Engineer: This site on homoserine dehydrogenase mixes greasy side chains with charged and polar ones, across helices and loops. A nanobody has to cover the former without stranding the latter away from water or a bonding partner.

The target is: MEQQNIAIIGLGRVGAVFLERLLQLDKHGINIVCVAELKETSGRLLAQDNEVKIVDLAEMITISNEIEIIFDFTGDDKTRKTLRDKLALVNNHYTIVAPENIAKIIWAVMGNQIPFPDFHNEKGY

The starting nanobody is: QVQLVETGGGLVQPGGSLRLSCTASGFTFSENSMTWYRQAPGKQRELVAVIFAKGDRTNYTDSVRGRFTISRDNTKNMVYLQMNSLKPEDTAVYYCNVLGSDSWGQGTQVTVSS

Computed backbone of the complex, before any changes:
């Protein structure tokens, strides 16, 4: 069975729910390679509790050849640009960086009863 | 609409204990993880504890680990925070919430003072 290898950057309100739903589902075909979160958020605590590998952005780039999709839930255009630039520097042309608007679509598809947070993360995380 | 009502705050001496309660509505309670946050005067709201929906597993920030216990009662749609060995640094307004929500209740004041 083919695995979709993903990473998540930002485990605030949106990223935390995304991670939780993935861990709650008896999902085959999705492998969470790593996550990145700088602050002590509920999503970071969830990752620790489930032994999901937590890395910084530099480490994520060094292993990016193992990652097919990076979900960027930081809401920070600067972070997204940095990711794409660093991926290009390591000659990685196949890792997709999925921005927050993709997260809104996934949120809707998941059938969440909680509205997508009206959160503008101008600082990123 | 998500609605949260926090109760149980009060004035307590250092080393004392309090038990906070939160009634939640507007979503399927048993399928959602619940959190406690706190906000001290002049500070940003910070996470305290989380209780996950599946398996009733819990986790805590380092500042409260070993002293606070989060729990839930799915039959009553309630989440609790047992706070032991309270310190002046725990003085804050405490808020419960459901994971992913940015809707807040009024909170309940906890004051730890001699």
């Amino acid at each position: 069975m083919e695995q979709q290898n993903i990473a998540i950057i930002g485990l605030g309100r949106v990223g935390a729910v995304f991670l939780e739903r993935l861990l709650q589902l008896d999902k085959h075909g999705i492998n969470i390679v790593c996550v990145a979160e700088l602050k002590e958020t509920s999503g970071r605590l969830l990752a620790q509790d489930n032994e999901v590998k937590i890395v910084d952005l530099a480490e994520m780039i060094t292993i990016s050849n193992e990652i097919e999709i990076i979900f960027d839930f930081t809401g920070d255009d600067k972070t997204r640009k940095t990711l794409r630039d660093k991926l290009a520097l390591v000659n990685n042309h196949y890792t997709i960086v999925a921005p927050e608007n993709i997260a809104k679509i996934i949120w809707a598809v998941m059938g969440n009863q909680i509205p997508f947070p009206d959160f503008h993360n101008e600082k990123g995380y | 609409q998500v609605q949260l009502v926090e109760t149980g705050g009060g004035l307590v001496q250092p080393g004392g204990s309090l038990r906070l309660s939160c009634t939640a509505s507007g979503f399927t309670f048993s399928e959602n993880s619940m959190t406690w946050y706190r906000q001290a005067p002049g500070k940003q709201r910070e996470l305290v504890a989380v209780i996950f929906a599946k398996g009733d597993r819990t986790n805590y920030t380092d500042s409260v680990r070993g002293r606070f216990t989060i729990s839930r009662d799915n039959t009553k749609n309630m989440v609790y925070l047992q706070m032991n060995s309270l310190k002046p640094e725990d003085t804050a307004v405490y808020y419960c919430n459901v994971l992913g929500s940015d809707s807040w209740g009024q909170g309940t004041q906890v004051t730890v003072s001699s």

Analyst: The structures and binding outcomes here are all predictions, with no measurements behind them. Numbering runs sequentially along each chain, not by an antibody scheme.

Engineer: In the binder's CDR2 loop, N59 rests on target L45 and hydrogen-bonds to its backbone. In CDR3, D102 touches target R13 and P117 and bonds to the D118 backbone. Does N59→G + D102→G leave binding intact?

Analyst: No, it impairs predicted binding, and no reliable pose emerges. Glycine removes side chains and loosens the backbone, which probably matters, but neither substitution can be blamed alone.

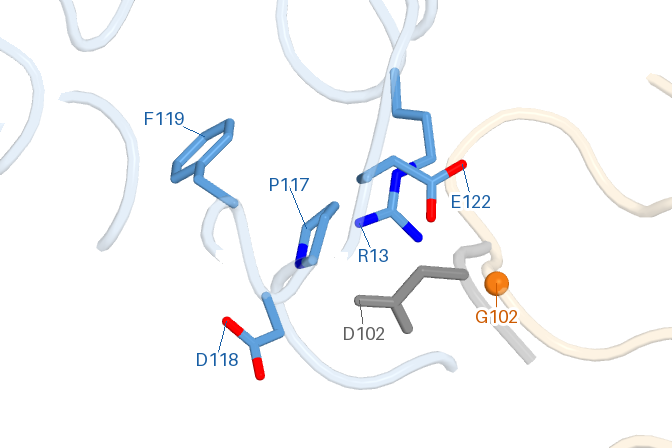
D102→G is shown near target R13, P117 and D118, with the old side chain gray, the new residue orange and the target's residues blue. Dashes in these pictures mark polar contacts in a single prediction; the text follows the consensus of the predictions, so the two can differ.

Engineer: K54 in CDR2 lies against target Q24. Is K54→I enhancing, neutral or detrimental?

Analyst: Neutral, by prediction. Isoleucine touches target L23 as well as Q24, to no evident benefit, so the starting design stays.

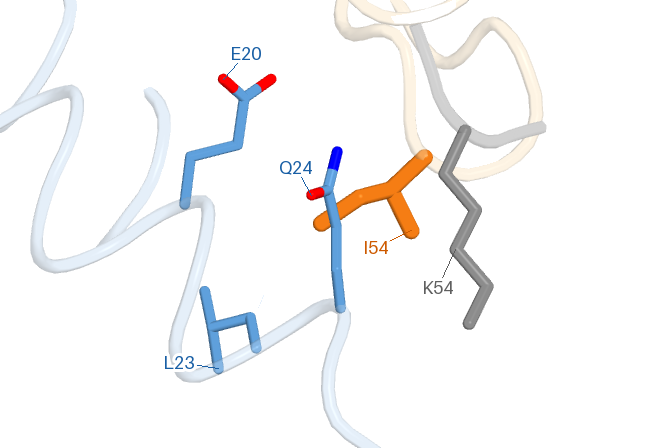
K54→I is shown beside target E20, L23 and Q24.

Engineer: N32 in CDR1 hydrogen-bonds to target R21. Does N32→Y give the target a stronger partner?

Analyst: Yes, a stronger one is predicted, and Y32 is carried forward. It trades that bond for one to the backbone of target Q113, and packs against Q113 and I114. The ring likely suits this loop by covering nonpolar surface while still allowing a hydrogen bond.

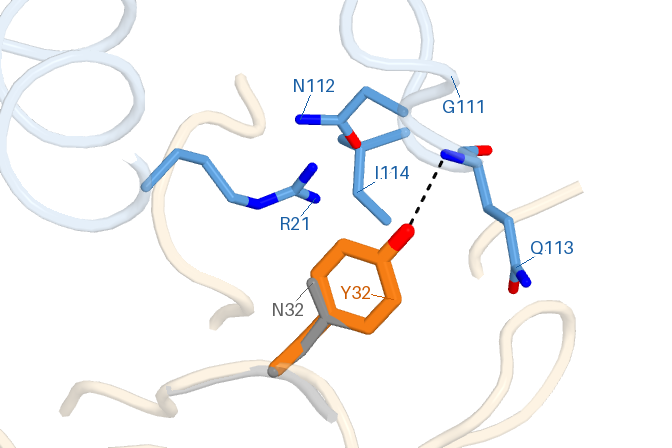
N32→Y is shown with target R21, Q113 and I114.

Engineer: F52 in CDR2 sits on target L46. Would F52→R hurt how the binder sticks?

Analyst: Yes, it's predicted to hurt badly. Arginine bonds to target N50 but gives up L46, and binder L99 loses target V17. New contacts from binder Y32 to target R21 and binder R57 to target D49 don't compensate. The helical leucine probably needs a hydrophobic partner.

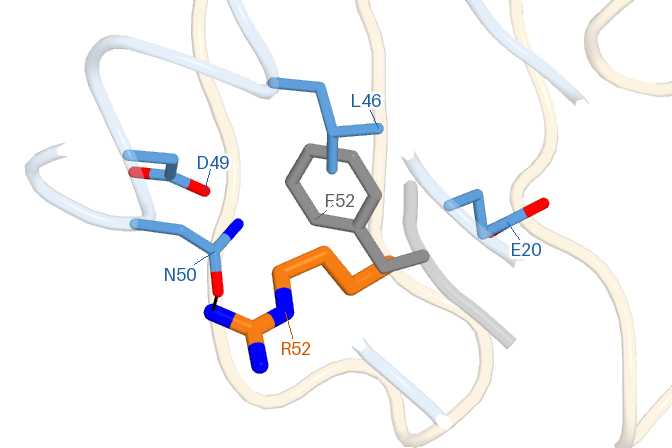
F52→R is shown with target L46, D49 and N50.

Engineer: L99 in CDR3 meets A16, V17 and E20 on a target helix. Is L99→I a good or bad idea for binding?

Analyst: A bad one; computed binding drops. Isoleucine keeps target A16 and reaches S42, but loses V17 and E20. Branching closer to the backbone may fit this helix less well.

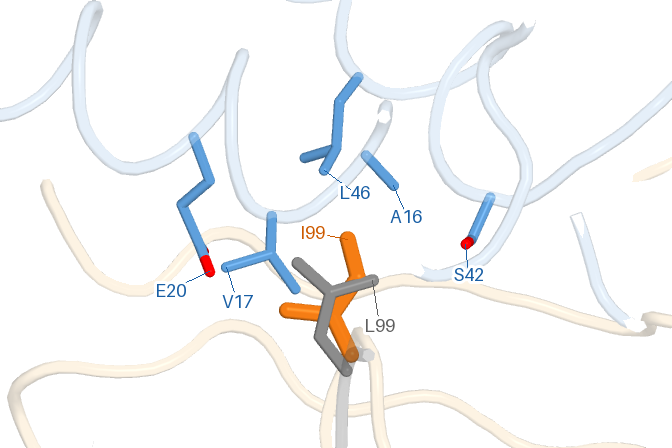
L99→I is shown among target A16, V17, E20 and S42.

Engineer: T35 in CDR1 only grazes target S42. Does T35→W help or hurt?

Analyst: It hurts predicted binding severely, leaving no trustworthy pose. There may simply be no room for tryptophan, since a light contact need not mean an empty pocket.

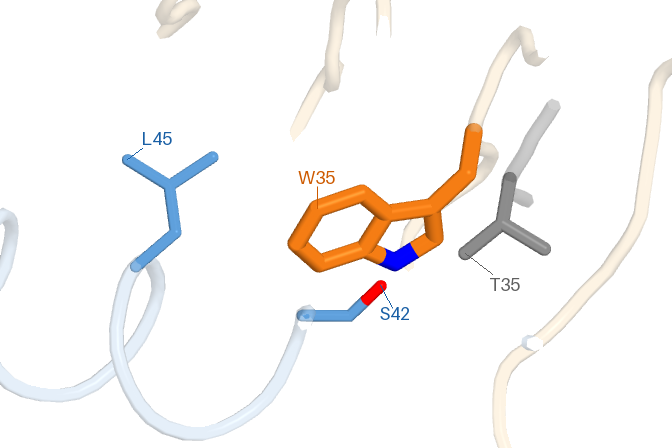
T35→W is shown near target S42 and L45.

Engineer: R57 in CDR2 forms a salt bridge with target D49 and bonds to its backbone. Does R57→S leave binding intact?

Analyst: Yes, and modelled binding improves, so S57 joins Y32 in the best design so far. Serine hydrogen-bonds to D49. The contacts alone don't explain the gain, though immobilizing a long arginine and stripping away its water may cost more than the salt bridge repays.

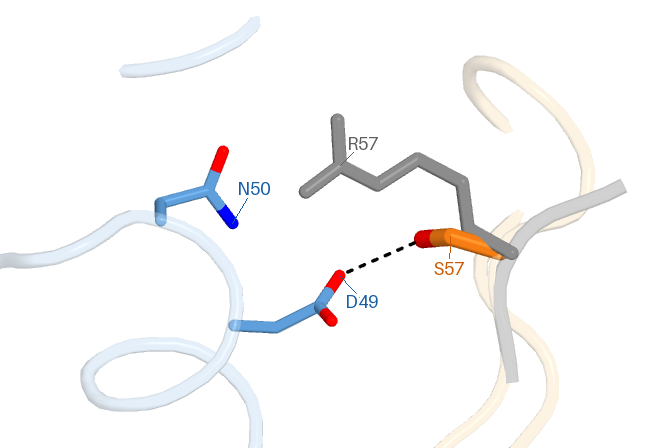
R57→S is shown beside target D49 and N50.

Engineer: G100 in CDR3 lightly brushes target R13, V17, W107, I114, P115 and P117. How would you classify the effect of G100→D on affinity?

Analyst: Strongly detrimental in the prediction, with no dependable pose. Despite the nearby arginine, these surroundings are mostly nonpolar, so aspartate probably pushes a charge into a cramped, greasy space.

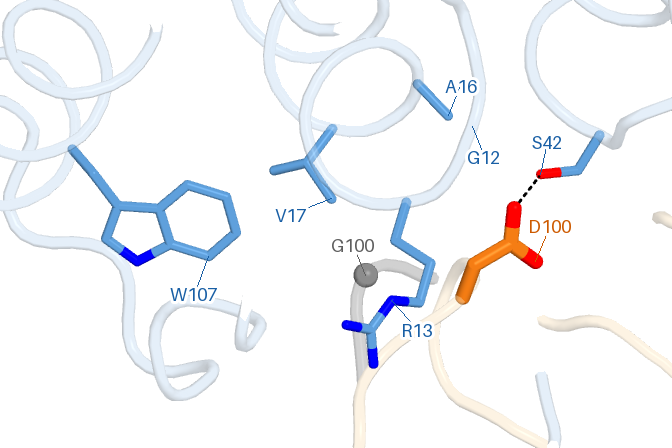
G100→D is shown among target R13, A16, V17 and W107.

Engineer: Binder Y32 holds target Q113 and I114, while V50 in CDR2 leans on target L45. Does Y32→N + V50→Y make a stronger partner than the best design so far?

Analyst: No, a far weaker one is expected, and its placement is uncertain. This candidate undoes an earlier gain, and tyrosine at 50 may crowd the helix, but their shares of the loss can't be separated.

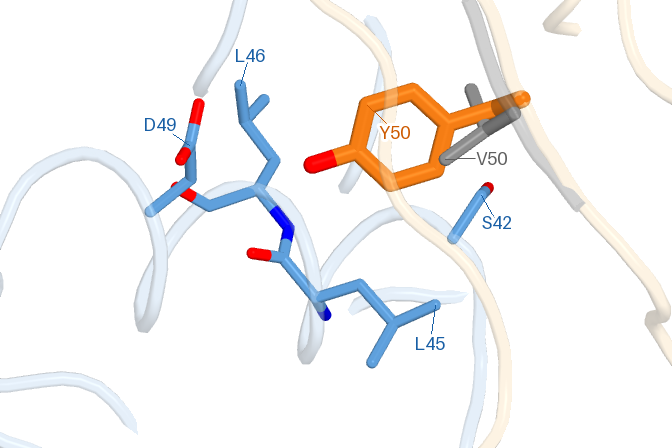
V50→Y is shown with target S42, L45, L46 and D49.

Engineer: Binder K54 now touches target Q24 and bonds to the backbones of L23 and Q24. Would K54→Y hurt?

Analyst: No, the prediction shows no real effect, and K54 stays. Tyrosine keeps the Q24 packing without those bonds. With isoleucine also neutral, this position appears tolerant.

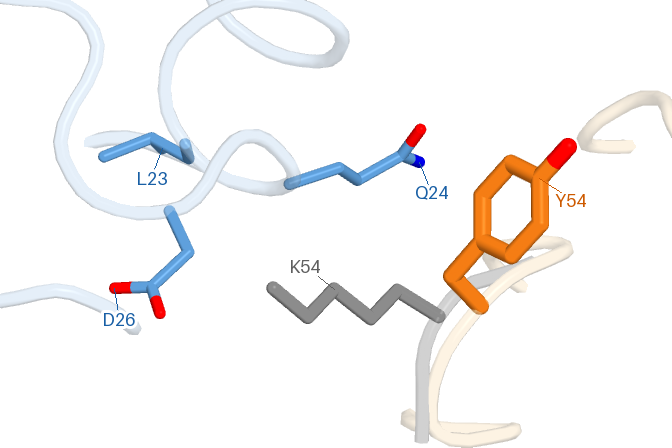
K54→Y is shown beside target L23, Q24 and D26.

Engineer: Binder N59 still lies on target L45 and bonds to its backbone. N59→F: good idea or bad?

Analyst: Bad; predicted binding falls sharply. The ring contacts target T41, S42 and L45, but the hydrogen bond is gone. Binder framework residue L47 also loses T41 and L45, and binder V50 loses L45. Phenylalanine seems to displace its neighbors while sacrificing a polar anchor.

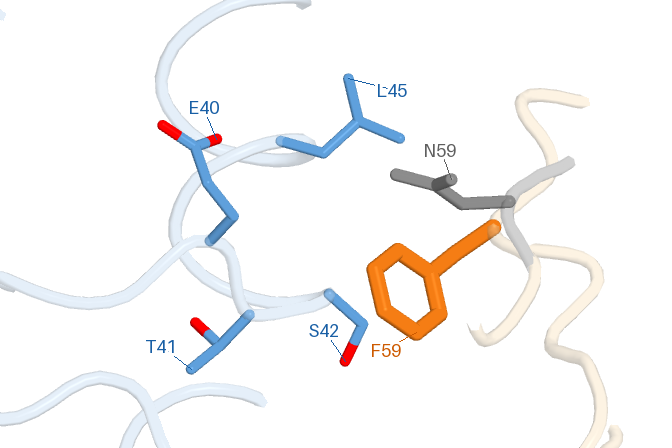
N59→F is shown near target T41, S42 and L45, with the old binder laid onto the new pose.

Engineer: Binder F52 rests against target L46. Does F52→W help or hurt?

Analyst: Neither, as modelled, so F52 remains. Tryptophan keeps L46 and adds target S42, while binder V50 loses target L45. Set beside the arginine result, this suggests that either aromatic side chain supplies the hydrophobic cover needed.

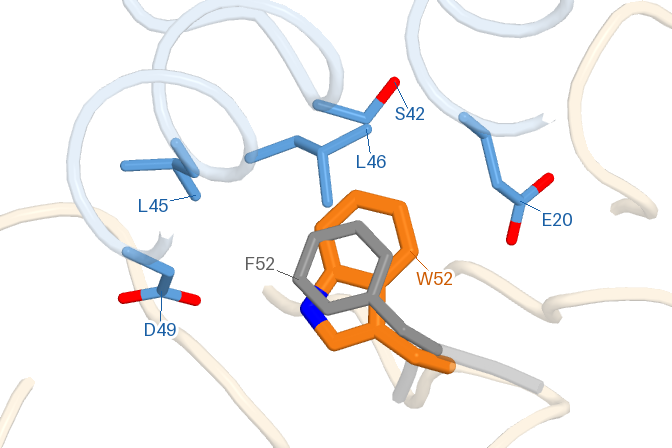
F52→W is shown with target S42, L45 and L46.

Engineer: Binder V50 and N59 both touch target L45, with N59 bonding to its backbone. Does binding survive V50→N + N59→Y intact?

Analyst: No, predicted binding is greatly impaired, and no convincing pose appears. Losing valine's nonpolar contact could contribute, as could a ring at 59, given the phenylalanine result. This candidate isolates neither.

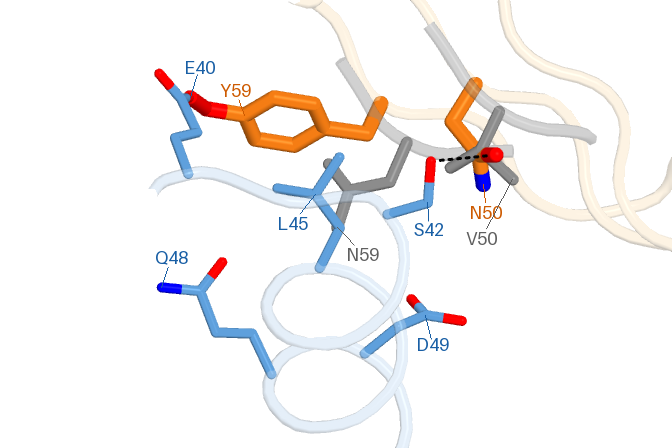
V50→N + N59→Y is shown near target S42, L45, Q48 and D49.

Engineer: F27 in CDR1 nestles against target Q113 and I114. Is F27→W enhancing, neutral or detrimental?

Analyst: Detrimental to computed affinity. Tryptophan finds no stable target contact, and binder T28 and Y32 lose their hydrogen bonds to Q113. Elsewhere, binder F52, L99 and D102 gain packing on target D49, S42 and R13 respectively, without making up the loss. The larger ring probably unsettles CDR1.

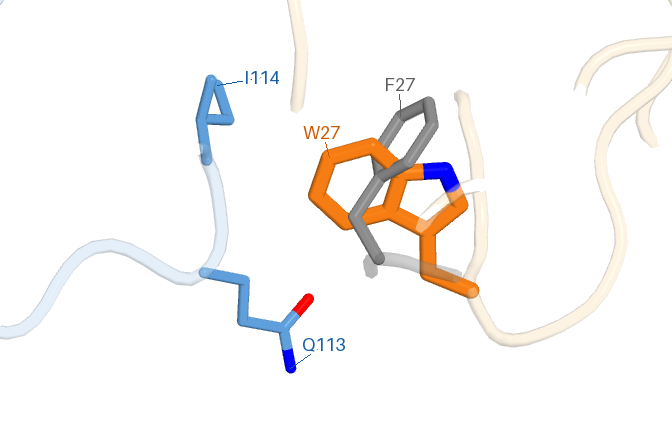
F27→W is shown beside target Q113 and I114.

Engineer: A53 in CDR2 scarcely reaches target E20 and Q24, and binder L99 now sits on target A16 and V17. Does A53→I + L99→M give the target a stronger partner?

Analyst: Yes, by prediction, and both are carried forward. I53 packs against target Q24 as binder K54 gives up that packing. M99 touches target A16, E20 and S42, and binder V50 also gains S42. Flexible methionine may bridge the helices while isoleucine fills a gap, but the credit belongs to the pair.

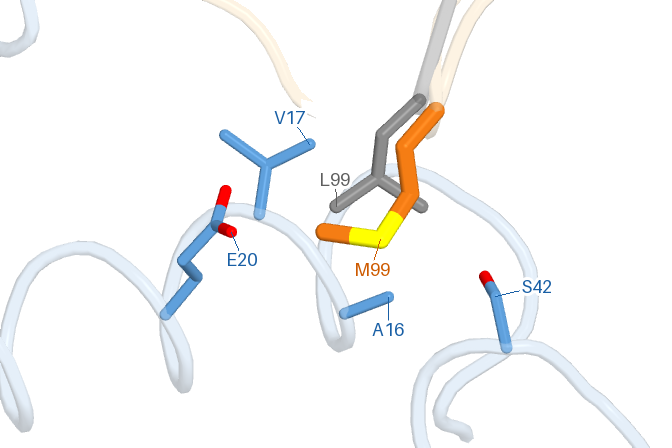
L99→M is shown among target A16, V17, E20 and S42.

Engineer: With binder I53 lying against target Q24, would I53→R hurt?

Analyst: Yes, it's predicted to hurt. Arginine still touches Q24, but binder N59 loses packing against target D49. The contacts say little about why; a compact nonpolar side chain may just sit more easily here.

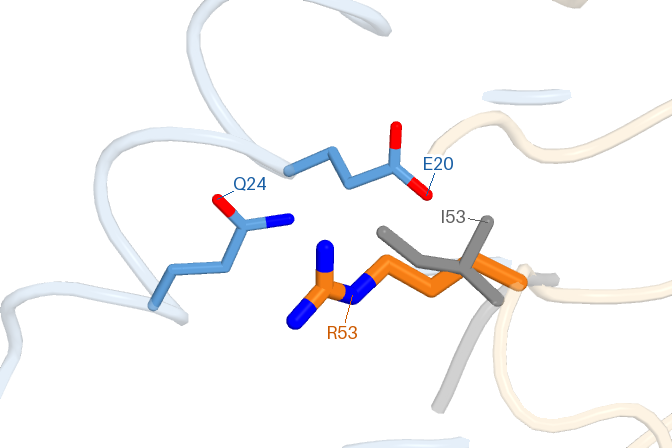
I53→R is shown with target E20 and Q24.

Engineer: Which design comes out best overall?

Analyst: The one carrying N32→Y + A53→I + R57→S + L99→M. Its predicted binding is far better than the starting design's, and its interface is modelled with confidence.

Its sequence is: QVQLVETGGGLVQPGGSLRLSCTASGFTFSEYSMTWYRQAPGKQRELVAVIFIKGDSTNYTDSVRGRFTISRDNTKNMVYLQMNSLKPEDTAVYYCNVMGSDSWGQGTQVTVSS

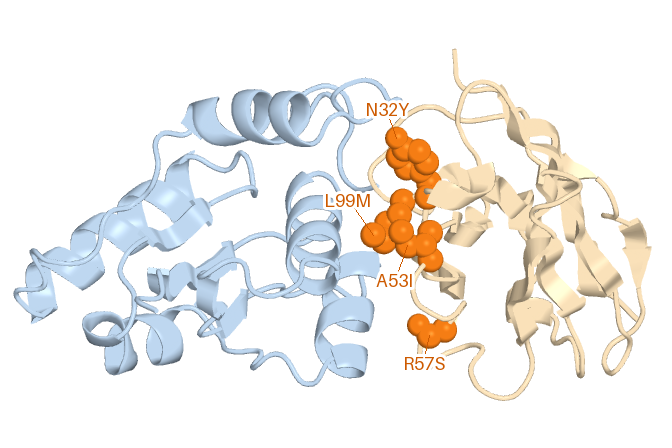
The whole final complex is shown with the target pale blue, the binder pale orange and the side chains that differ from the start as orange spheres.

Engineer: What does this target want from a binder?

Analyst: The predictions favor aromatic packing plus hydrogen bonds at the target's Q113 and I114 loop, supplied by binder F27, T28 and Y32. Along the target helix bearing L45 and L46, they favor hydrophobic cover from binder L47, V50 and an aromatic residue at 52, with N59 bonding to the helix backbone and serine rather than arginine at 57.

Toward target A16, E20 and Q24, they favor binder M99 and I53 as a pair, while position 54 tolerates variety. Binder D102 adds a salt bridge to target R13 in the final model, though its value is never isolated.

The predictions argue against introducing charge at binder 52, 53 or 100, against isoleucine at 99, and against bulkier rings at 27, 35, 59 and possibly 50. Extra contact seems to help only when a side chain suits its surroundings and leaves the neighboring anchors in place.